Mutating a minibinder against an Appr-1-p processing domain protein

The target, an Appr-1-p processing domain protein from Lacticaseibacillus brantae: MKGEGEIAMAIKIVLGDITQLPQRMDAIVNAANRRLVPGGGVDGAINAAAGPELAQAMLAINGTPTGTAVMTPAFGLNASYVIHAVGPIYHTGRANEAGLLRRAYYSAFNLMTRHALRTVAVPLLSTGVYGYPIPEAVAIAINVAHDFPELTITFVALEPEVFAQLERMTA

The starting minibinder, 66 residues long: MTLEEILEFYLRSPEELEELQRRHEAGEIPASALGPDSEESEEIIQNITDEEFIEALRKADKKLNQ

Predicted complex (target, then binder):
Amino acid sequence: MKGEGEIAMAIKIVLGDITQLPQRMDAIVNAANRRLVPGGGVDGAINAAAGPELAQAMLAINGTPTGTAVMTPAFGLNASYVIHAVGPIYHTGRANEAGLLRRAYYSAFNLMTRHALRTVAVPLLSTGVYGYPIPEAVAIAINVAHDFPELTITFVALEPEVFAQLERMTA
Amino acid sequence: MTLEEILEFYLRSPEELEELQRRHEAGEIPASALGPDSEESEEIIQNITDEEFIEALRKADKKLNQ
């Protein structure tokens, strides 16, 4: 039986493009908006790499609330599924943005467990145009990941600052 | 629609959602069974605690496994 200091934390940190990972994942998490309408940033890159069928699948779901997640096929991506997770737009930090961000990660990872999936690549939700302060967002992401020790979670950051924060928090 | 019923929809796989669509097209279930109203769901979910949200997810998981 593993001790507390020996908990197999399969949390990996990668500096790179989530659509160009060399290893096939069970799922890739998309930083989606609540309408599930393809946007820019990570969502745009994922849609471009997956091809047009992903947008059709997203639109067919007719949205999902902030703090939730939903699955689609991955189409042209190197994965079996895409999990569209909706993080909050950050305003003051006093509208439960931390709770909503935590729920978005929890929902995404819960879908992994529910459907017996093990490997997932995930971006740092809400930090781009949505404005979430990076150190706080990193702490939330890592803390939720610890609730799912059965998963192999790869956090993928495009920016070196985000990558460094993720590595520091997982050390 | 209850919080658990809302979350049940979003816990389904793409294959499960596709089957619901097929049943609707065959006249077996109404359009309302294809998913909750997302704006109404947003309001409900934003007005609960994190503990309530996680517990509702747990309950929805148990129900779908029956």

The site combines a target loop and strand, running from Asn62 to Pro73, with a helical face carrying Arg102, Arg103, Tyr106 and Arg114. The target's Arg34 and Tyr81 also take part. Each trial mutates the parent sequence, meaning the best design so far. All the structures and binding outcomes here are computed rather than measured.

Do F9D and Y10R, in the binder's first helix, strengthen its hold on the target? No, predicted binding gets much weaker. Tyr10 rests against target Thr64, Pro65 and Val70. Arginine adds hydrogen bonds to target Thr64 and the Gly63 backbone but leaves Pro65, while Asp9 gives up a faint contact with target Ile61. Binder Glu15 also loses its hydrogen bond to target Tyr81. The new polar contacts may be poor compensation for the aromatic rings.

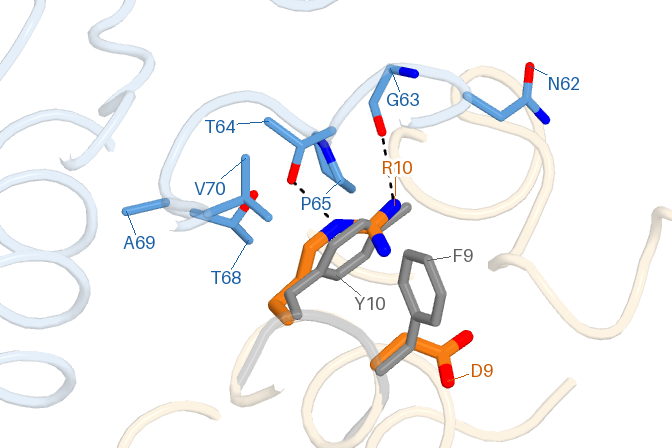
Y10R and F9D near target Gly63, Thr64, Pro65 and Val70, with old side chains gray, new ones orange and target residues blue. Here and below, any dashes link polar atoms that lie close in one sampled model; the description keeps to bonds found in a majority of the models.

Does the variant with Y10L, L11H and E39D gain or lose affinity? It is predicted to lose affinity. Leu10 trades target Pro65 for Thr68, His11 adds contact with target Leu111, and Asp39 pairs with target Arg35 as well as Arg34. Despite these additions, the ring against Pro65 and the bond from binder Glu15 to target Tyr81 are missing again, which may matter more.

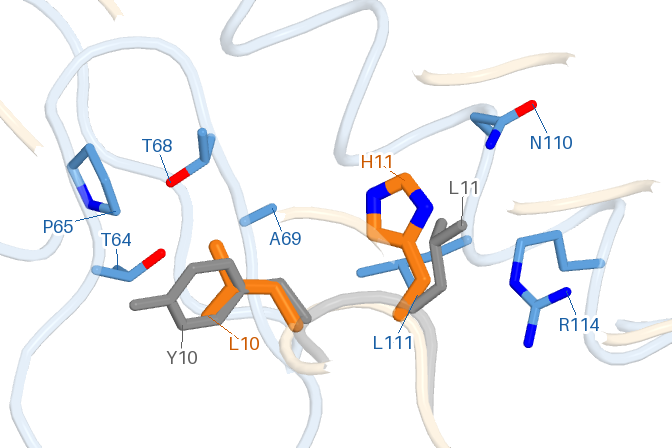
Y10L and L11H with target Thr64, Pro65, Thr68, Leu111 and Arg114.

Could D50L and N65R, in the fourth helix, cost the binder some grip? Yes, the modelled grip loosens. Asp50 forms salt bridges with target Arg102 and Arg103, whereas leucine merely leans on Arg102. Asn65 hydrogen-bonds to target Arg114, which the like-charged Arg65 only grazes. Removing an acid and adding a base probably suits this arginine-rich face poorly.

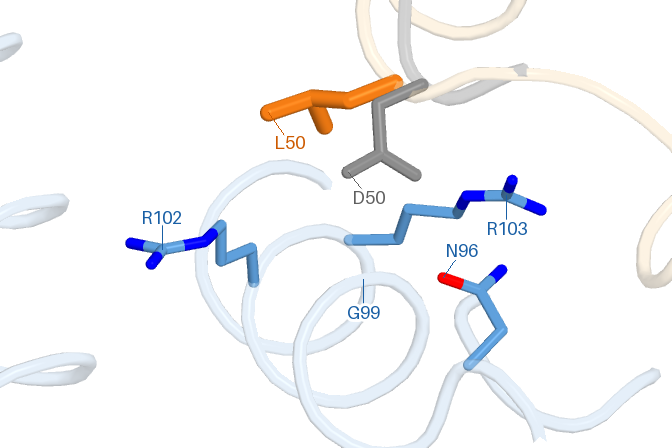
D50L among target Asn96, Gly99, Arg102 and Arg103.

What is the outcome of G35S and S41A? Predicted binding improves, and both mutations enter the parent sequence. In the third helix, Ser41 hardly reaches target Pro65, but alanine settles its methyl group against that nonpolar ring. Ser35, in a loop, now brushes target Ile61 and Asn62, and binder Glu16 gains a salt bridge to target Arg114. Either mutation, or both, could be responsible.

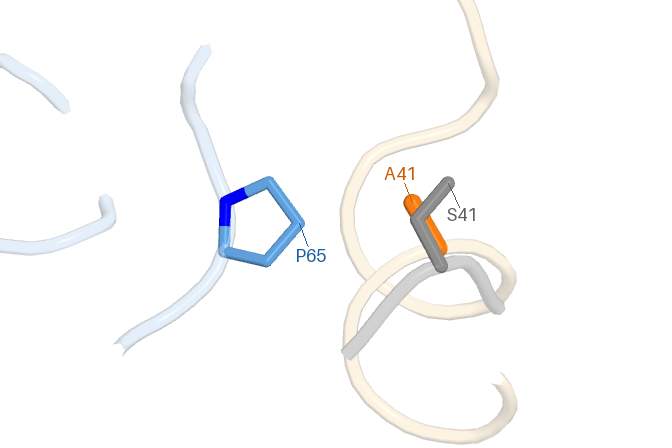
S41A beside target Pro65.

Does the variant with L11N, E39N and F53Y outperform this new parent sequence? No, it is expected to underperform. Tyr53 keeps phenylalanine's contacts with target Thr68 and Arg103 and adds hydrogen bonds to Ser107 and the Gly67 backbone. However, Asn11 retains only backbone bonds, losing leucine's packing against target Arg114, and neutral Asn39 drops the salt bridge to target Arg34. Those losses plausibly outweigh the gains.

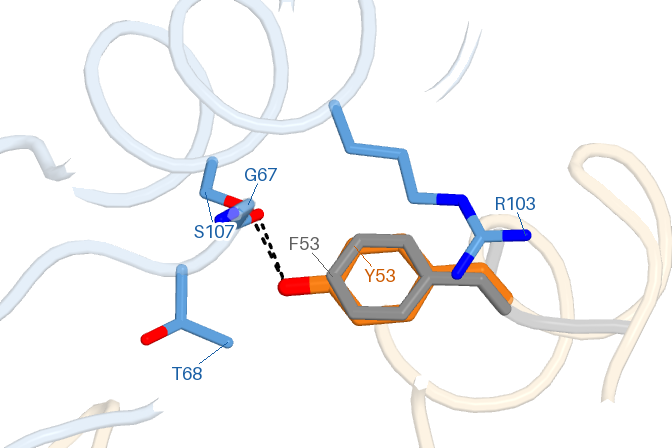
F53Y with target Gly67, Thr68, Arg103 and Ser107.

Do L11H, Q46H and L57M strengthen the binder's hold? No, computed binding gets weaker. His46 meets target Leu100 more fully than glutamine does, and Met57 reaches beyond target Tyr106 to Ser107 and Asn110. His11 keeps its backbone bonds but here stops packing against target Arg114. That loss may count, though the contacts give no clear explanation.

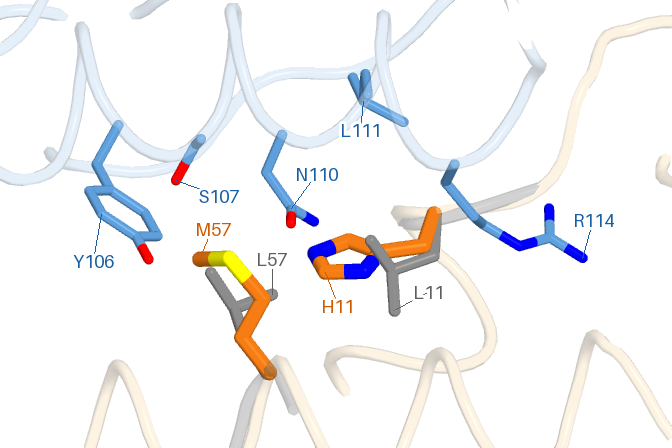
L11H and L57M along target Tyr106, Ser107, Asn110, Leu111 and Arg114.

Is affinity gained or lost with E15A, F53A and I54L? A great deal is lost in the prediction, and the binder cannot be placed reliably. In the parent sequence, Glu15 bonds to target Tyr81, Phe53 lies against target Thr68 and Arg103, and Ile54 touches target Tyr106. The two alanines would remove a hydrogen bond and a broad packing surface, a possible cause.

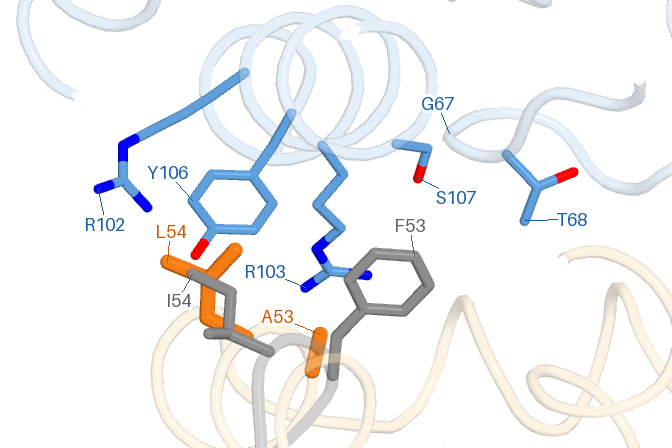
F53A and I54L near target Thr68, Arg103 and Tyr106.

Could E39M and E42D, in the third helix, cost some grip? Yes, the predicted grip loosens. Uncharged methionine cannot replace Glu39's salt bridge to target Arg34. Glu42 hydrogen-bonds to both the backbone and side chain of target Thr66, while the shorter aspartate keeps only the backbone bond and rests on Pro65. Binder Ala41 also slips off Pro65, suggesting that the glutamates help seat this helix.

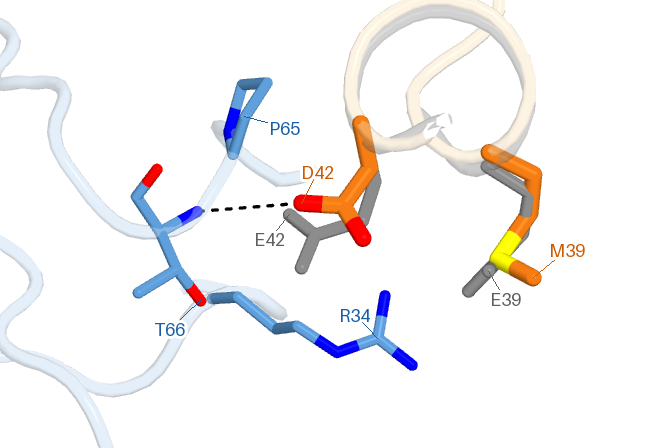
E42D and E39M with target Arg34, Pro65 and Thr66.

How does binding respond to R12E, E16L and I45K? It is predicted to be severely impaired, with no dependable bound structure to inspect. Arg12 has only glancing contacts to lose, but Glu16 pairs with target Arg114 and Ile45 sits against target Pro65. Leucine cannot form that salt bridge, and lysine would bring a charge to a nonpolar contact, so both are suspects.

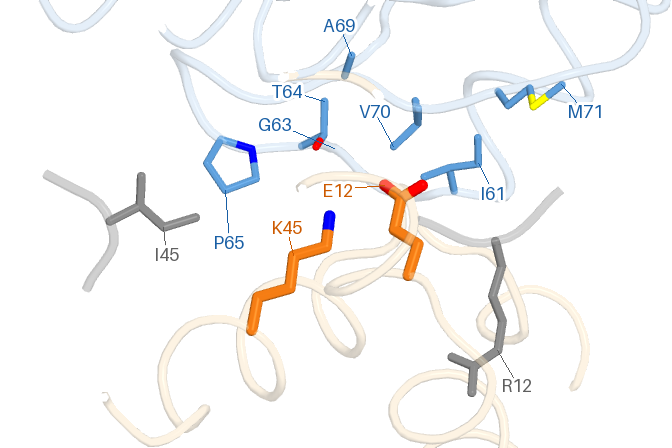
I45K and R12E, laid onto the earlier design's pose, near target Thr64, Pro65, Val70 and Met71.

Does the variant with F9I, F53W and L57I bind better than the parent sequence? No, it falls far behind in the prediction. Ile9 loses a light touch on target Ile61, Trp53 keeps target Arg103 but exchanges Thr68 for Ser107, and Ile57 stays on target Tyr106. Binder Tyr10 and Ser38 both lose contacts with target Gly63. Perhaps the bulkier ring or the beta-branched isoleucines shift how the helices sit.

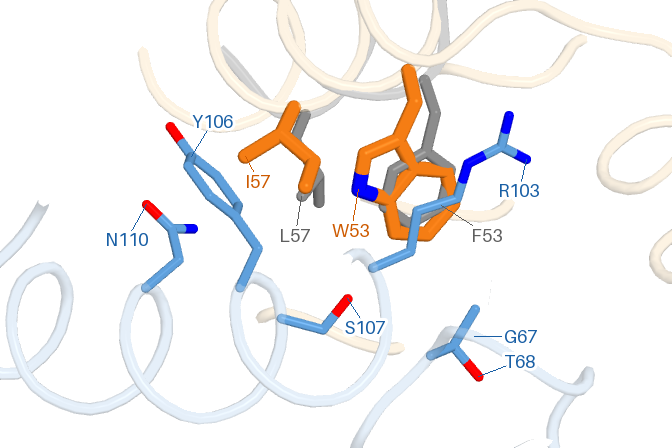
F53W and L57I with target Thr68, Arg103, Tyr106 and Ser107.

Do E42K and I45N give a stronger hold? No, modelled binding weakens. Lys42 loses both of glutamate's hydrogen bonds to target Thr66. Asn45 only skims the surface, giving up isoleucine's packing against target Pro65 and its backbone bond to target Arg103. This patch appears to prefer a hydrogen-bond acceptor alongside a hydrophobic side chain.

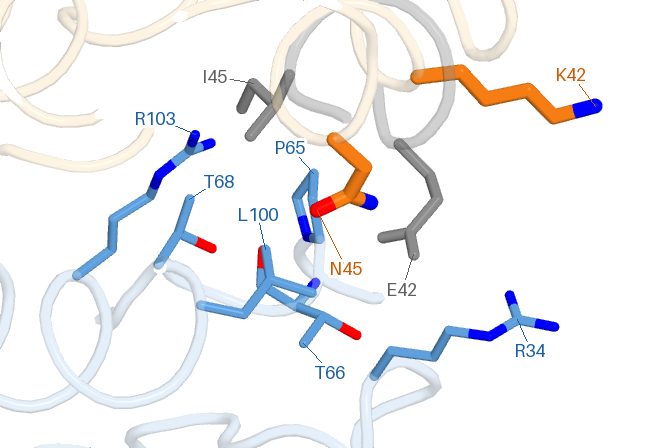
I45N and E42K near target Arg34, Pro65, Thr66 and Arg103.

Do S35Y and I54W raise or lower affinity? They lower the predicted affinity. Tyr35 lies against target Ile61, which serine only brushes, and Trp54 adds target Arg103 to the existing contact with Tyr106. The contacts do not explain the decline, a reminder that touching more of the target need not help.

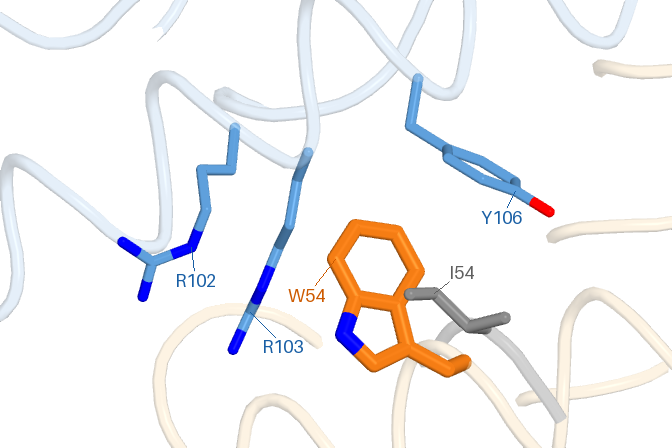
I54W beside target Arg102, Arg103 and Tyr106.

Could I6M, I45F and N65D loosen the grip? No, the computed grip tightens, and all three join the parent sequence. Phe45 keeps isoleucine's contacts with target Pro65 and Arg103 and extends to Thr68. Asp65 turns a hydrogen bond with target Arg114 into a salt bridge. That arginine also gains a backbone bond from binder Asp61, while losing one from Leu11 and its pairing with Glu16. Position 6 makes no steady target contact before or after. Broader packing and better charge matching are likely explanations, though this trial cannot separate the mutations.

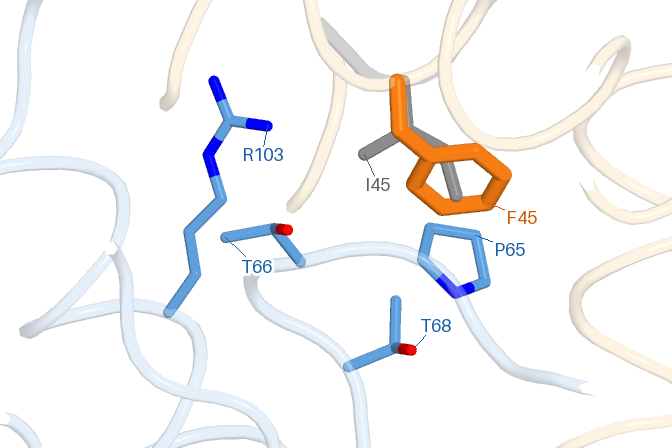
I45F with target Pro65, Thr66, Thr68 and Arg103.

What do R12E, S38E and E39A do to binding? They greatly impair it in the prediction, leaving the binder's placement uncertain. In the parent sequence, Glu39 now bridges target Arg34 and Arg35, which alanine cannot do. Ser38 lies close to target Asn62 and Gly63, where glutamate might not fit. R12E appears in an earlier large loss too, so Arg12 may matter more than its faint contacts with target Met71 and His115 suggest.

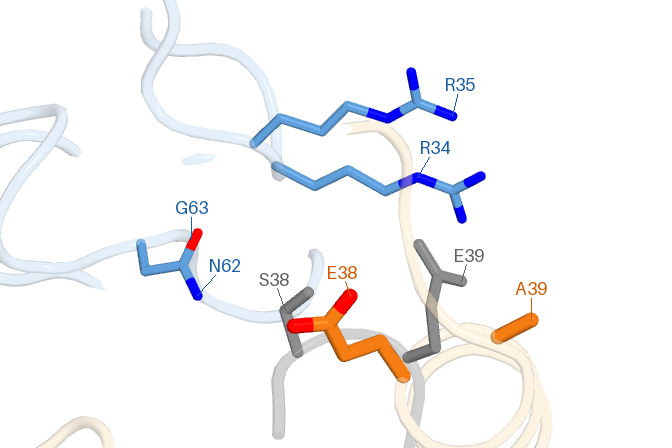
S38E and E39A near target Arg34, Arg35, Asn62 and Gly63.

Does the variant with L17V and D65W outperform the parent sequence? No, it is predicted to underperform by a wide margin. Trp65 scarcely meets target Arg114, so the salt bridge disappears, as does binder Asp61's backbone bond to that arginine. The missing charge is a plausible cause, although position 17, with no steady target contact either way, could affect the binder's own fold.

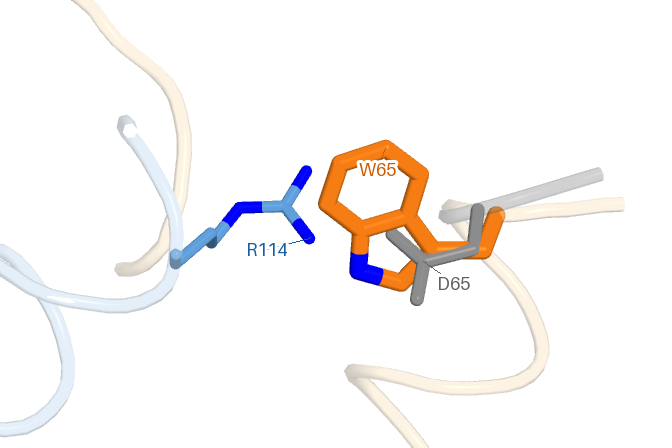
D65W beside target Arg114.

Do P14F and L64E strengthen the hold? No, binding is expected to be far weaker. Pro14, in the second helix, nestles against target Met71, Thr72, Pro73 and Tyr81. Phenylalanine reaches target Ala57 but leaves Met71 and Tyr81, and binder Glu15 loses its bond to Tyr81. Glu64 keeps leucine's contact with target Arg114 and adds a salt bridge, yet that does not rescue the variant. Proline's compact shape may be hard to replace.

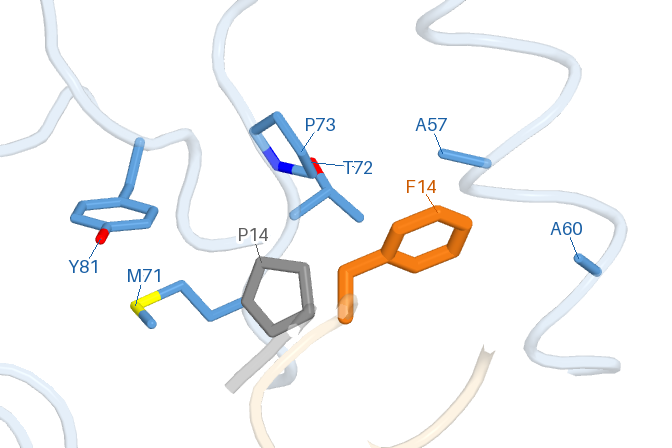
P14F among target Ala57, Met71, Thr72, Pro73 and Tyr81.

The best design overall carries I6M, G35S, S41A, I45F and N65D. It is predicted to bind far better than the starting design, and its interface is modelled with confidence.

Its sequence: MTLEEMLEFYLRSPEELEELQRRHEAGEIPASALSPDSEEAEEIFQNITDEEFIEALRKADKKLDQ

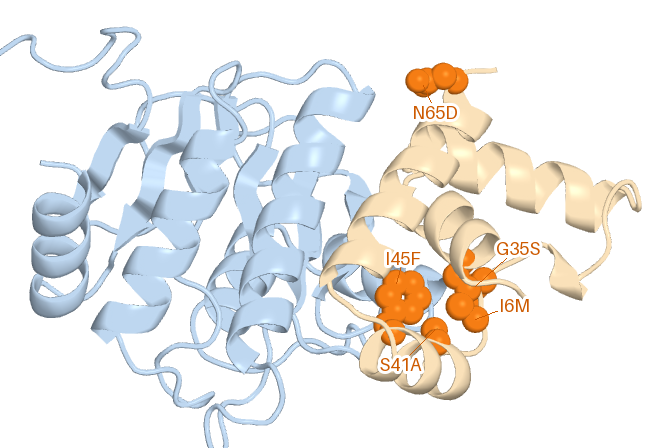
The final complex, with the target pale blue, the binder pale orange and side chains that differ from the start as orange spheres.

So what does this target want from a binder? Around target Pro65, the predictions favor nonpolar packing from binder Tyr10, a small Ala41 and an aromatic Phe45. Near target Tyr81, they favor the binder's compact Pro14 and hydrogen-bonding Glu15. Along the target's helical face, they keep binder Phe53 against Arg103, Ile54 and Leu57 against Tyr106, and Leu11 and Leu64 against Arg114.

They also favor acids facing the target's arginines: binder Glu39 for Arg34 and Arg35, Asp50 for Arg102 and Arg103, and Asp61 and Asp65 for Arg114. Binder Glu42 has the reach to bond with target Thr66, and Ser35 bonds to the backbone of target Ile61. The predictions discourage removing those acids, putting polar side chains at binder position 45, and adding bulk at 14, 35, 53 or 54. Because every trial combines mutations, each of these preferences remains an inference.